Mutating a nanobody against a spirochaete holo-[acyl-carrier-protein] synthase

The site on this holo-[acyl-carrier-protein] synthase from Spirochaetia posed a problem of mixed chemistry. Its helices and loop set aromatic rings among acidic and basic side chains, so a binder had to cover nonpolar surface while accommodating charges of both signs. All structures and effects on binding were computed with a model, and none was measured.

Target sequence: MIHGIGVDIVHVPEFAAALKEPGTTFFQRYFSRVECDYCEFAPYDQRAYRYAVRYAAKEACLKALDGARIHSPAAFRFEYPEASVCKDEYGRPYFQFHGRLADYVSALQLQSRLSLSHTGDYAIAQVSMECVV

Starting nanobody: QVQLVESGGGLVQAGGSLRLSCAASGRISSNYRIGWFRQAPGKERDIVAAIYWSDGRTYYADSVKGRFTISRDNAKNTVYLQMNSLKPEDTAVYYCNAEKKTGYTWEPVDSWGQGTQVTVSS

Co-folded model of the target and the binder:
Amino acid sequence: MIHGIGVDIVHVPEFAAALKEPGTTFFQRYFSRVECDYCEFAPYDQRAYRYAVRYAAKEACLKALDGARIHSPAAFRFEYPEASVCKDEYGRPYFQFHGRLADYVSALQLQSRLSLSHTGDYAIAQVSMECVV
Amino acid sequence: QVQLVESGGGLVQAGGSLRLSCAASGRISSNYRIGWFRQAPGKERDIVAAIYWSDGRTYYADSVKGRFTISRDNAKNTVYLQMNSLKPEDTAVYYCNAEKKTGYTWEPVDSWGQGTQVTVSS
Repeated sequence: MIHGIGVDIVHVPEFAAALKEPGTTFFQRYFSRVECDYCEFAPYDQRAYRYAVRYAAKEACLKALDGARIHSPAAFRFEYPEASVCKDEYGRPYFQFHGRLADYVSALQLQSRLSLSHTGDYAIAQVSMECVV
Repeated sequence: QVQLVESGGGLVQAGGSLRLSCAASGRISSNYRIGWFRQAPGKERDIVAAIYWSDGRTYYADSVKGRFTISRDNAKNTVYLQMNSLKPEDTAVYYCNAEKKTGYTWEPVDSWGQGTQVTVSS
């Protein structure tokens, strides 16, 4: 059963500018160490895309978790580094959940699906949360 | 401050091996990583492998994992790329570059060198 869905789109040049701002707290707020290592293991001109699509993934994840909470207030704060985007051996993206978010997802018996894409100046992520049958 | 020179390229048959060298002229501190990059004709420069000076940990592109090995010799201030089981698609100019850690990101500390050509014949 679908618990919720989320989508987010990011304008990569604007996002890249935010990443380069001196004194930014952006990296620790939004990305895990594993994600930073992956994003930084790329040609210089591709690193911003890797960050942008992962940021979109976390925003989409938040929206997907809230999908079953229509008309209900948020009961759980979503810490973005707790939703770490990983790739399998075939290059397919998926979430690895950590901390309080992992406990929340497990308690609700949710399984996530993640799809990422980019074209031109835009990166997009789509997330579904499904109850395990 | 650190300057890097690539060498060891050449022509080799498919299935063959080459060892590239990246000699540093200056101190490599623990907040550096050394990366090997390559650029094939008509393609963008792509990262192949990296070694982190703080702990010697290594990372590889999926296309070379299991075939290429990055290593260092601290006494000679040199980084190596051992390339085994070479394929025609490995044909490219290979570059090494040093990057310094700035917070969470890695920034180049030098301009690109001339690189070293690797050509793999079928």

Residues were numbered sequentially along each chain, without an antibody numbering scheme. In the starting model, the nanobody's CDR3 lay against target Phe27, Gln28, Glu40, Tyr44 and Arg47, while CDR2 and the framework covered target Phe41. Each trial made one mutation in the best design so far.

Trial 1. Under E99D, predicted affinity for the target went down. Binder Glu99, in CDR3, had formed a salt bridge with target Arg47 and had both packed against and hydrogen-bonded to target Tyr44. The variant could not be placed with confidence. Aspartate kept the charge but was one methylene shorter, which suggested that reach mattered here.

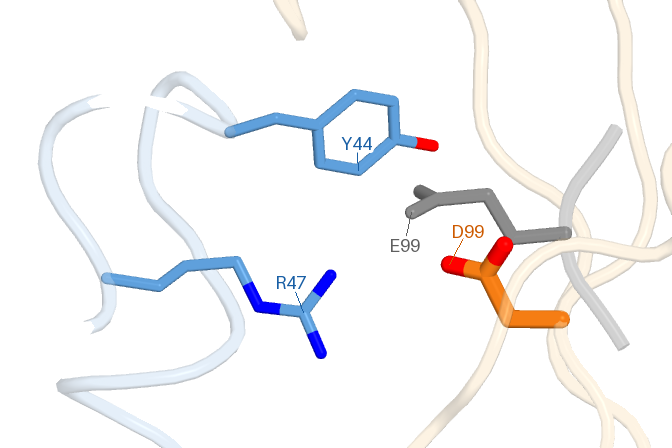
E99D beside target Tyr44 and Arg47, with the old side chain in gray, the new one in orange and target residues in blue. Here and below, any dashes link polar atoms that lie close in one sampled model; the text goes by what most predictions agree on, which may be fewer bonds.

Trial 2. K101D weakened predicted affinity. Binder Lys101, also in CDR3, had made no consistent contact with the target, and the aspartate variant yielded no reliable binding geometry. The contacts did not explain the cost of this charge reversal.

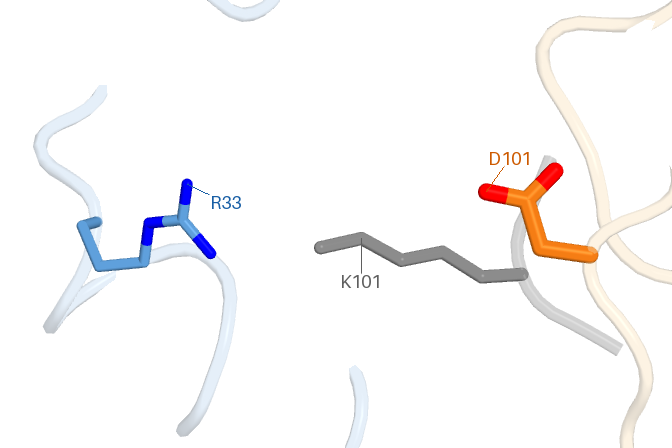
K101D near target Arg33, with the variant overlaid on the earlier design's pose.

Trial 3. The modelled grip of the P108D variant loosened. Binder Pro108, in CDR3, had rested against target Tyr44, and no dependable complex emerged with aspartate. A carboxylate was probably a poor substitute for a nonpolar ring beside an aromatic residue, and the loop may also have missed proline's rigidity.

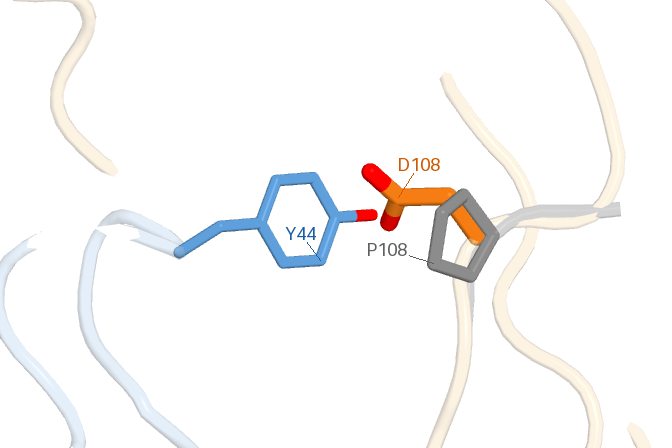
P108D beside target Tyr44, with the variant overlaid on the earlier design's pose.

Trial 4. With A50G, computed affinity fell. The methyl group of binder Ala50, in CDR2, had packed against Phe41 in the target's loop, and the variant's placement was uncertain. Glycine removed that methyl and allowed more backbone freedom, either of which could have been costly.

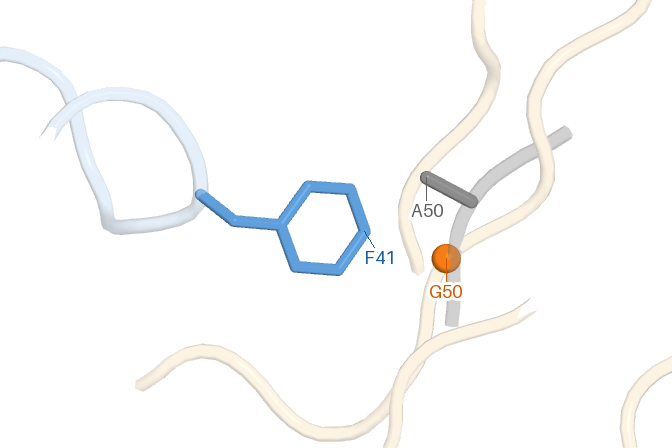
A50G beside target Phe41.

Trial 5. R33I reduced predicted affinity. Binder Arg33, in CDR1, had donated a hydrogen bond to the backbone of target Glu40, although it lay near the like charge of target Arg47. The model found no convincing arrangement for the variant. An isoleucine side chain could not supply that bond, which may have been worth more than any relief from repulsion.

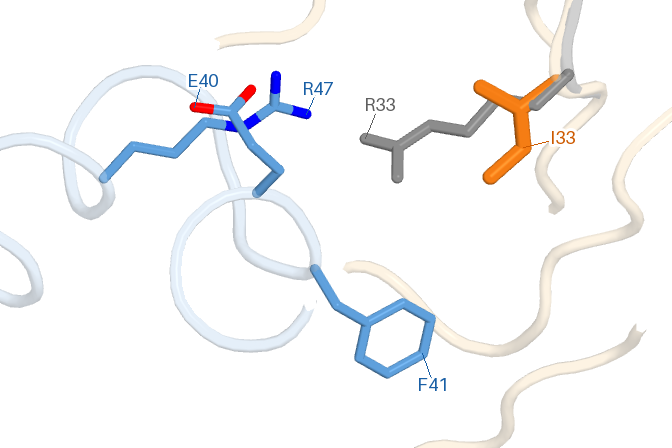
R33I near target Glu40, Phe41 and Arg47, with the variant overlaid on the earlier design's pose.

Trial 6. The K101Y variant was predicted to hold the target less tightly. Binder Lys101 had no stable partner to lose, yet tyrosine, like aspartate, left the complex poorly defined. The two results hinted at an indirect role for lysine, perhaps in loop shape or overall charge, but the cause remained unclear. The starting nanobody was still the best design so far.

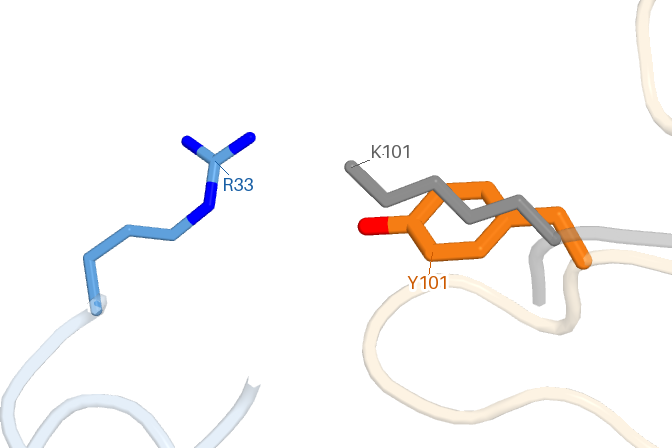
K101Y near target Arg33.

Trial 7. Under T105R, predicted affinity rose. Binder Thr105, in CDR3, had packed against target Phe27 and Glu40. Arginine kept both contacts and added a salt bridge to Glu40, its long aliphatic stem and charged tip plausibly suiting this part aromatic, part acidic patch.

The interface also shifted elsewhere. In the binder's framework, Phe37 met target Pro43, Arg45 formed a backbone hydrogen bond to target Gln46, and Glu44 was no longer close to the like charge of target Asp45. Binder Tyr59 stopped packing on target Asp37, and binder Glu99 lost its hydrogen bond to target Tyr44. The gain therefore could not be assigned to the salt bridge alone. T105R was carried forward.

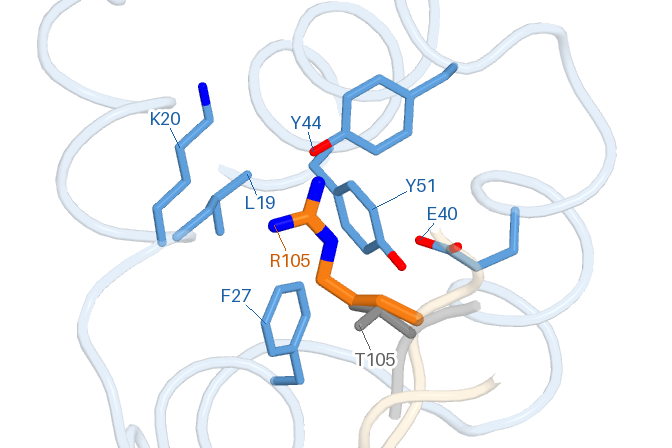
T105R among target Leu19, Lys20, Phe27, Glu40, Tyr44 and Tyr51.

Trial 8. E99D, now made alongside Arg105, sharply weakened predicted affinity. In this background, the role of binder Glu99 had narrowed to its salt bridge with target Arg47, and the shortened variant again had no trustworthy placement. The repeat supported the inference that the carboxylate needed glutamate's full length.

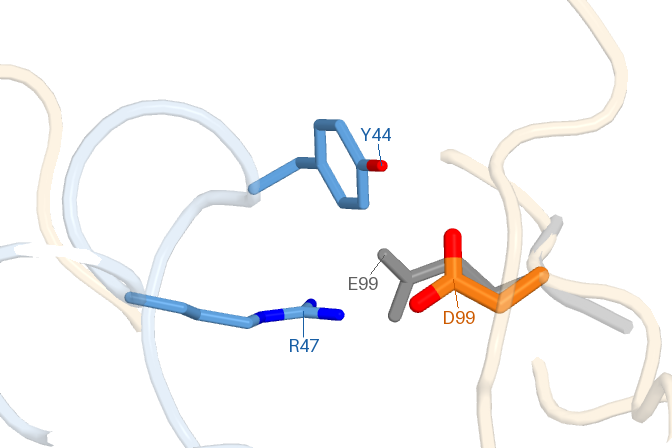
E99D beside target Tyr44 and Arg47, with the variant overlaid on the earlier design's pose.

Trial 9. The computed grip of the Y104S variant slackened. Binder Tyr104, in CDR3, had lain against the helical target surface around Gln28, and the serine variant did not settle into a credible complex. Serine retained a hydroxyl but was probably too small to cover that surface.

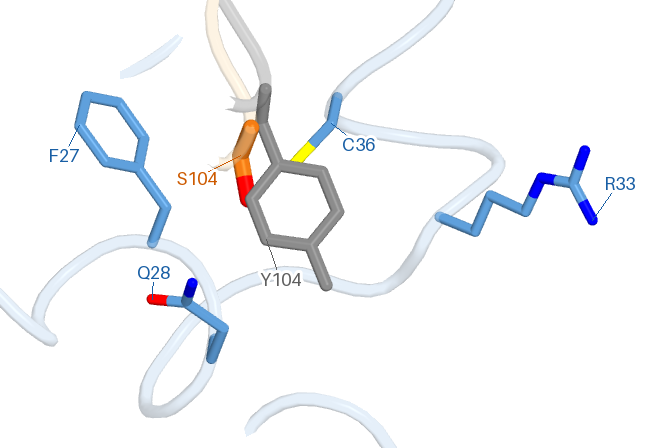
Y104S near target Phe27, Gln28, Arg33 and Cys36.

Trial 10. With E107K, predicted affinity went up. Binder Glu107, in CDR3, had only grazed target Tyr44, and lysine merely brushed Tyr44 and target Lys20. Nearby, binder Arg105 gained packing against target Tyr51 while coming close to the like charge of target Arg47. The faint contacts of Lys107 did not account for the gain, which may have come from a repositioned loop. E107K was retained alongside T105R.

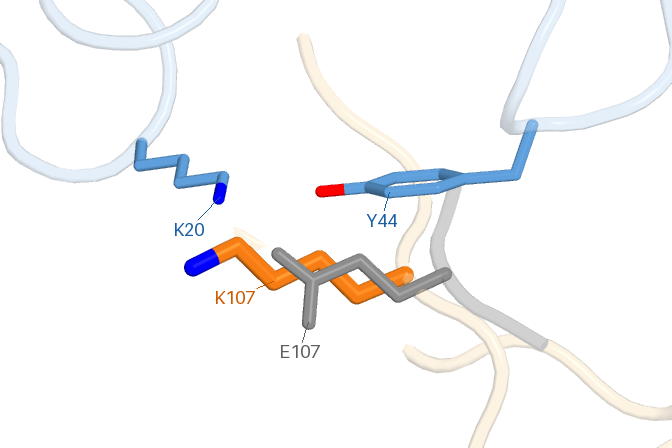
E107K near target Lys20 and Tyr44.

Trial 11. R105N greatly reduced predicted affinity. Binder Arg105 had packed against target Phe27, Glu40 and Tyr51 and formed a salt bridge with Glu40, despite the nearby target Arg47. No reliable complex was obtained with asparagine. This short, polar side chain gave up both length and charge, and the trial did not separate the two.

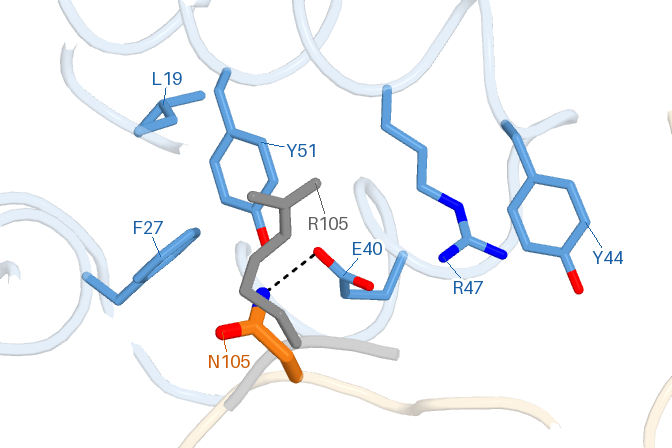
R105N among target Leu19, Phe27, Glu40, Tyr44, Arg47 and Tyr51.

Trial 12. The modelled grip of the Y59K variant tightened. Binder Tyr59, in CDR2, by then only packed against target Phe41. Lysine preserved that packing and added a hydrogen bond to the backbone of target Asp37. Its flexible chain apparently covered the ring while letting the amine reach a polar partner. Y59K joined the two earlier mutations in the best design so far.

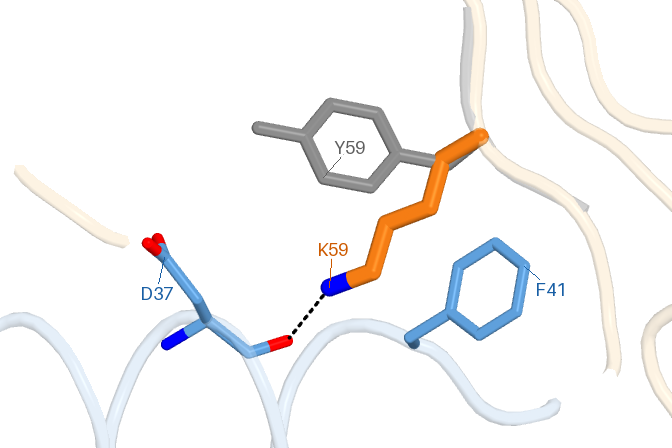
Y59K beside target Asp37 and Phe41.

Trial 13. Under Y104R, predicted affinity held about steady. Binder Tyr104 had packed against target Gln28, Arg33 and Cys36. Arginine kept the Gln28 and Cys36 contacts and hydrogen-bonded to the backbone of target Phe31, but traded packing on Arg33 for an approach between like charges. A similar approach between binder Lys101 and target Arg33 disappeared. These changes may have cancelled, and together with Y104S they suggested that size mattered more than aromaticity. Tyr104 was kept.

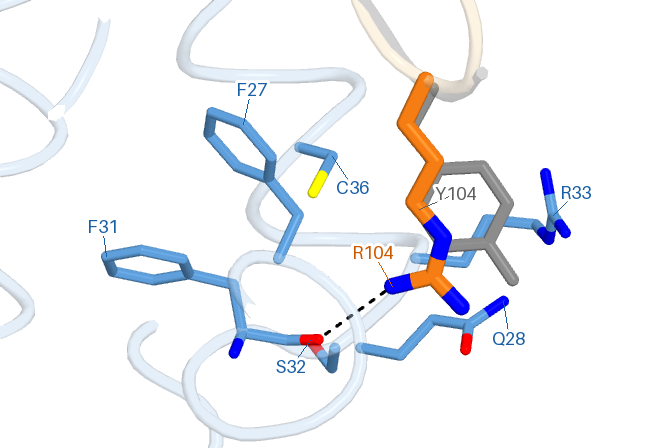
Y104R among target Phe27, Gln28, Phe31, Ser32, Arg33 and Cys36.

Trial 14. R105M left predicted affinity essentially unchanged. Methionine still packed against target Phe27 but lost arginine's contacts with target Glu40 and Tyr51, including the salt bridge. Binder Tyr104 gained packing on Phe27 and lost it on target Arg33, and binder Lys101 no longer lay near that arginine. Since methionine matched arginine, whereas threonine and asparagine fell short of it, a long side chain able to lie against Phe27 seemed more important than charge. Arg105 stayed in place.

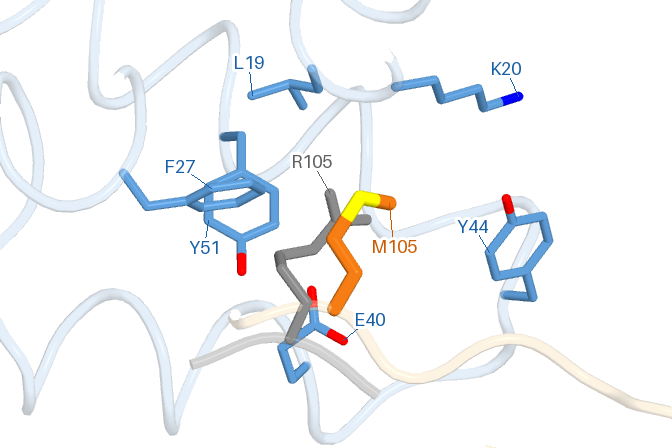
R105M among target Leu19, Lys20, Phe27, Glu40, Tyr44 and Tyr51.

Trial 15. The P108Y variant was predicted to grip the target more loosely. Like binder Pro108, tyrosine packed against target Tyr44, and it added a hydrogen bond to that residue's backbone. The contacts thus did not explain the decline. Because aspartate had also fared worse, proline's compact shape or its restraint of CDR3 was a plausible factor. Pro108 was kept.

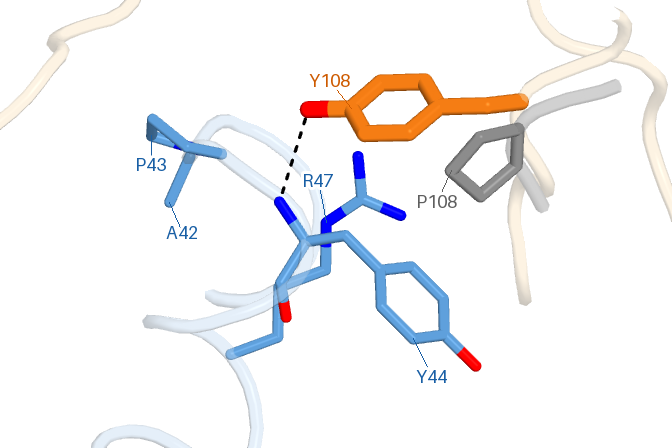
P108Y near target Ala42, Pro43, Tyr44 and Arg47.

The best design overall came from trial 12 and combined Y59K, T105R and E107K. Its predicted binding was far better than that of the starting nanobody, although the modelled interface carried only moderate confidence.

Final nanobody: QVQLVESGGGLVQAGGSLRLSCAASGRISSNYRIGWFRQAPGKERDIVAAIYWSDGRTKYADSVKGRFTISRDNAKNTVYLQMNSLKPEDTAVYYCNAEKKTGYRWKPVDSWGQGTQVTVSS

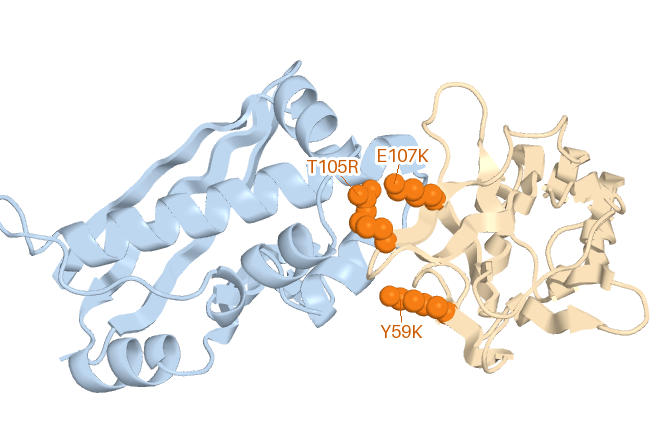
The whole final complex, with the target in pale blue, the binder in pale orange and side chains that differ from the start as orange spheres.

The predictions favored a binder whose CDR3 offered Glu99 to target Arg47, a large side chain at 104 (tyrosine or arginine) near target Gln28 and Cys36, a long one at 105 (arginine or methionine) against target Phe27, and Pro108 against target Tyr44. Binder Trp106, never varied, made backbone hydrogen bonds to target Glu40 and Arg47. Outside CDR3, they favored Ala50 and Lys59 on target Phe41, with Lys59 and binder Arg33 bonding to the target backbone at Asp37 and Glu40, respectively. Lysine was also preferred at binder positions 101 and 107, for reasons the contacts left open. The predictions argued against shortening the side chains at 50, 99, 104 or 105, replacing Pro108 or Lys101 with aspartate or tyrosine, and exchanging the binder's hydrogen-bonding Arg33 for nonpolar isoleucine.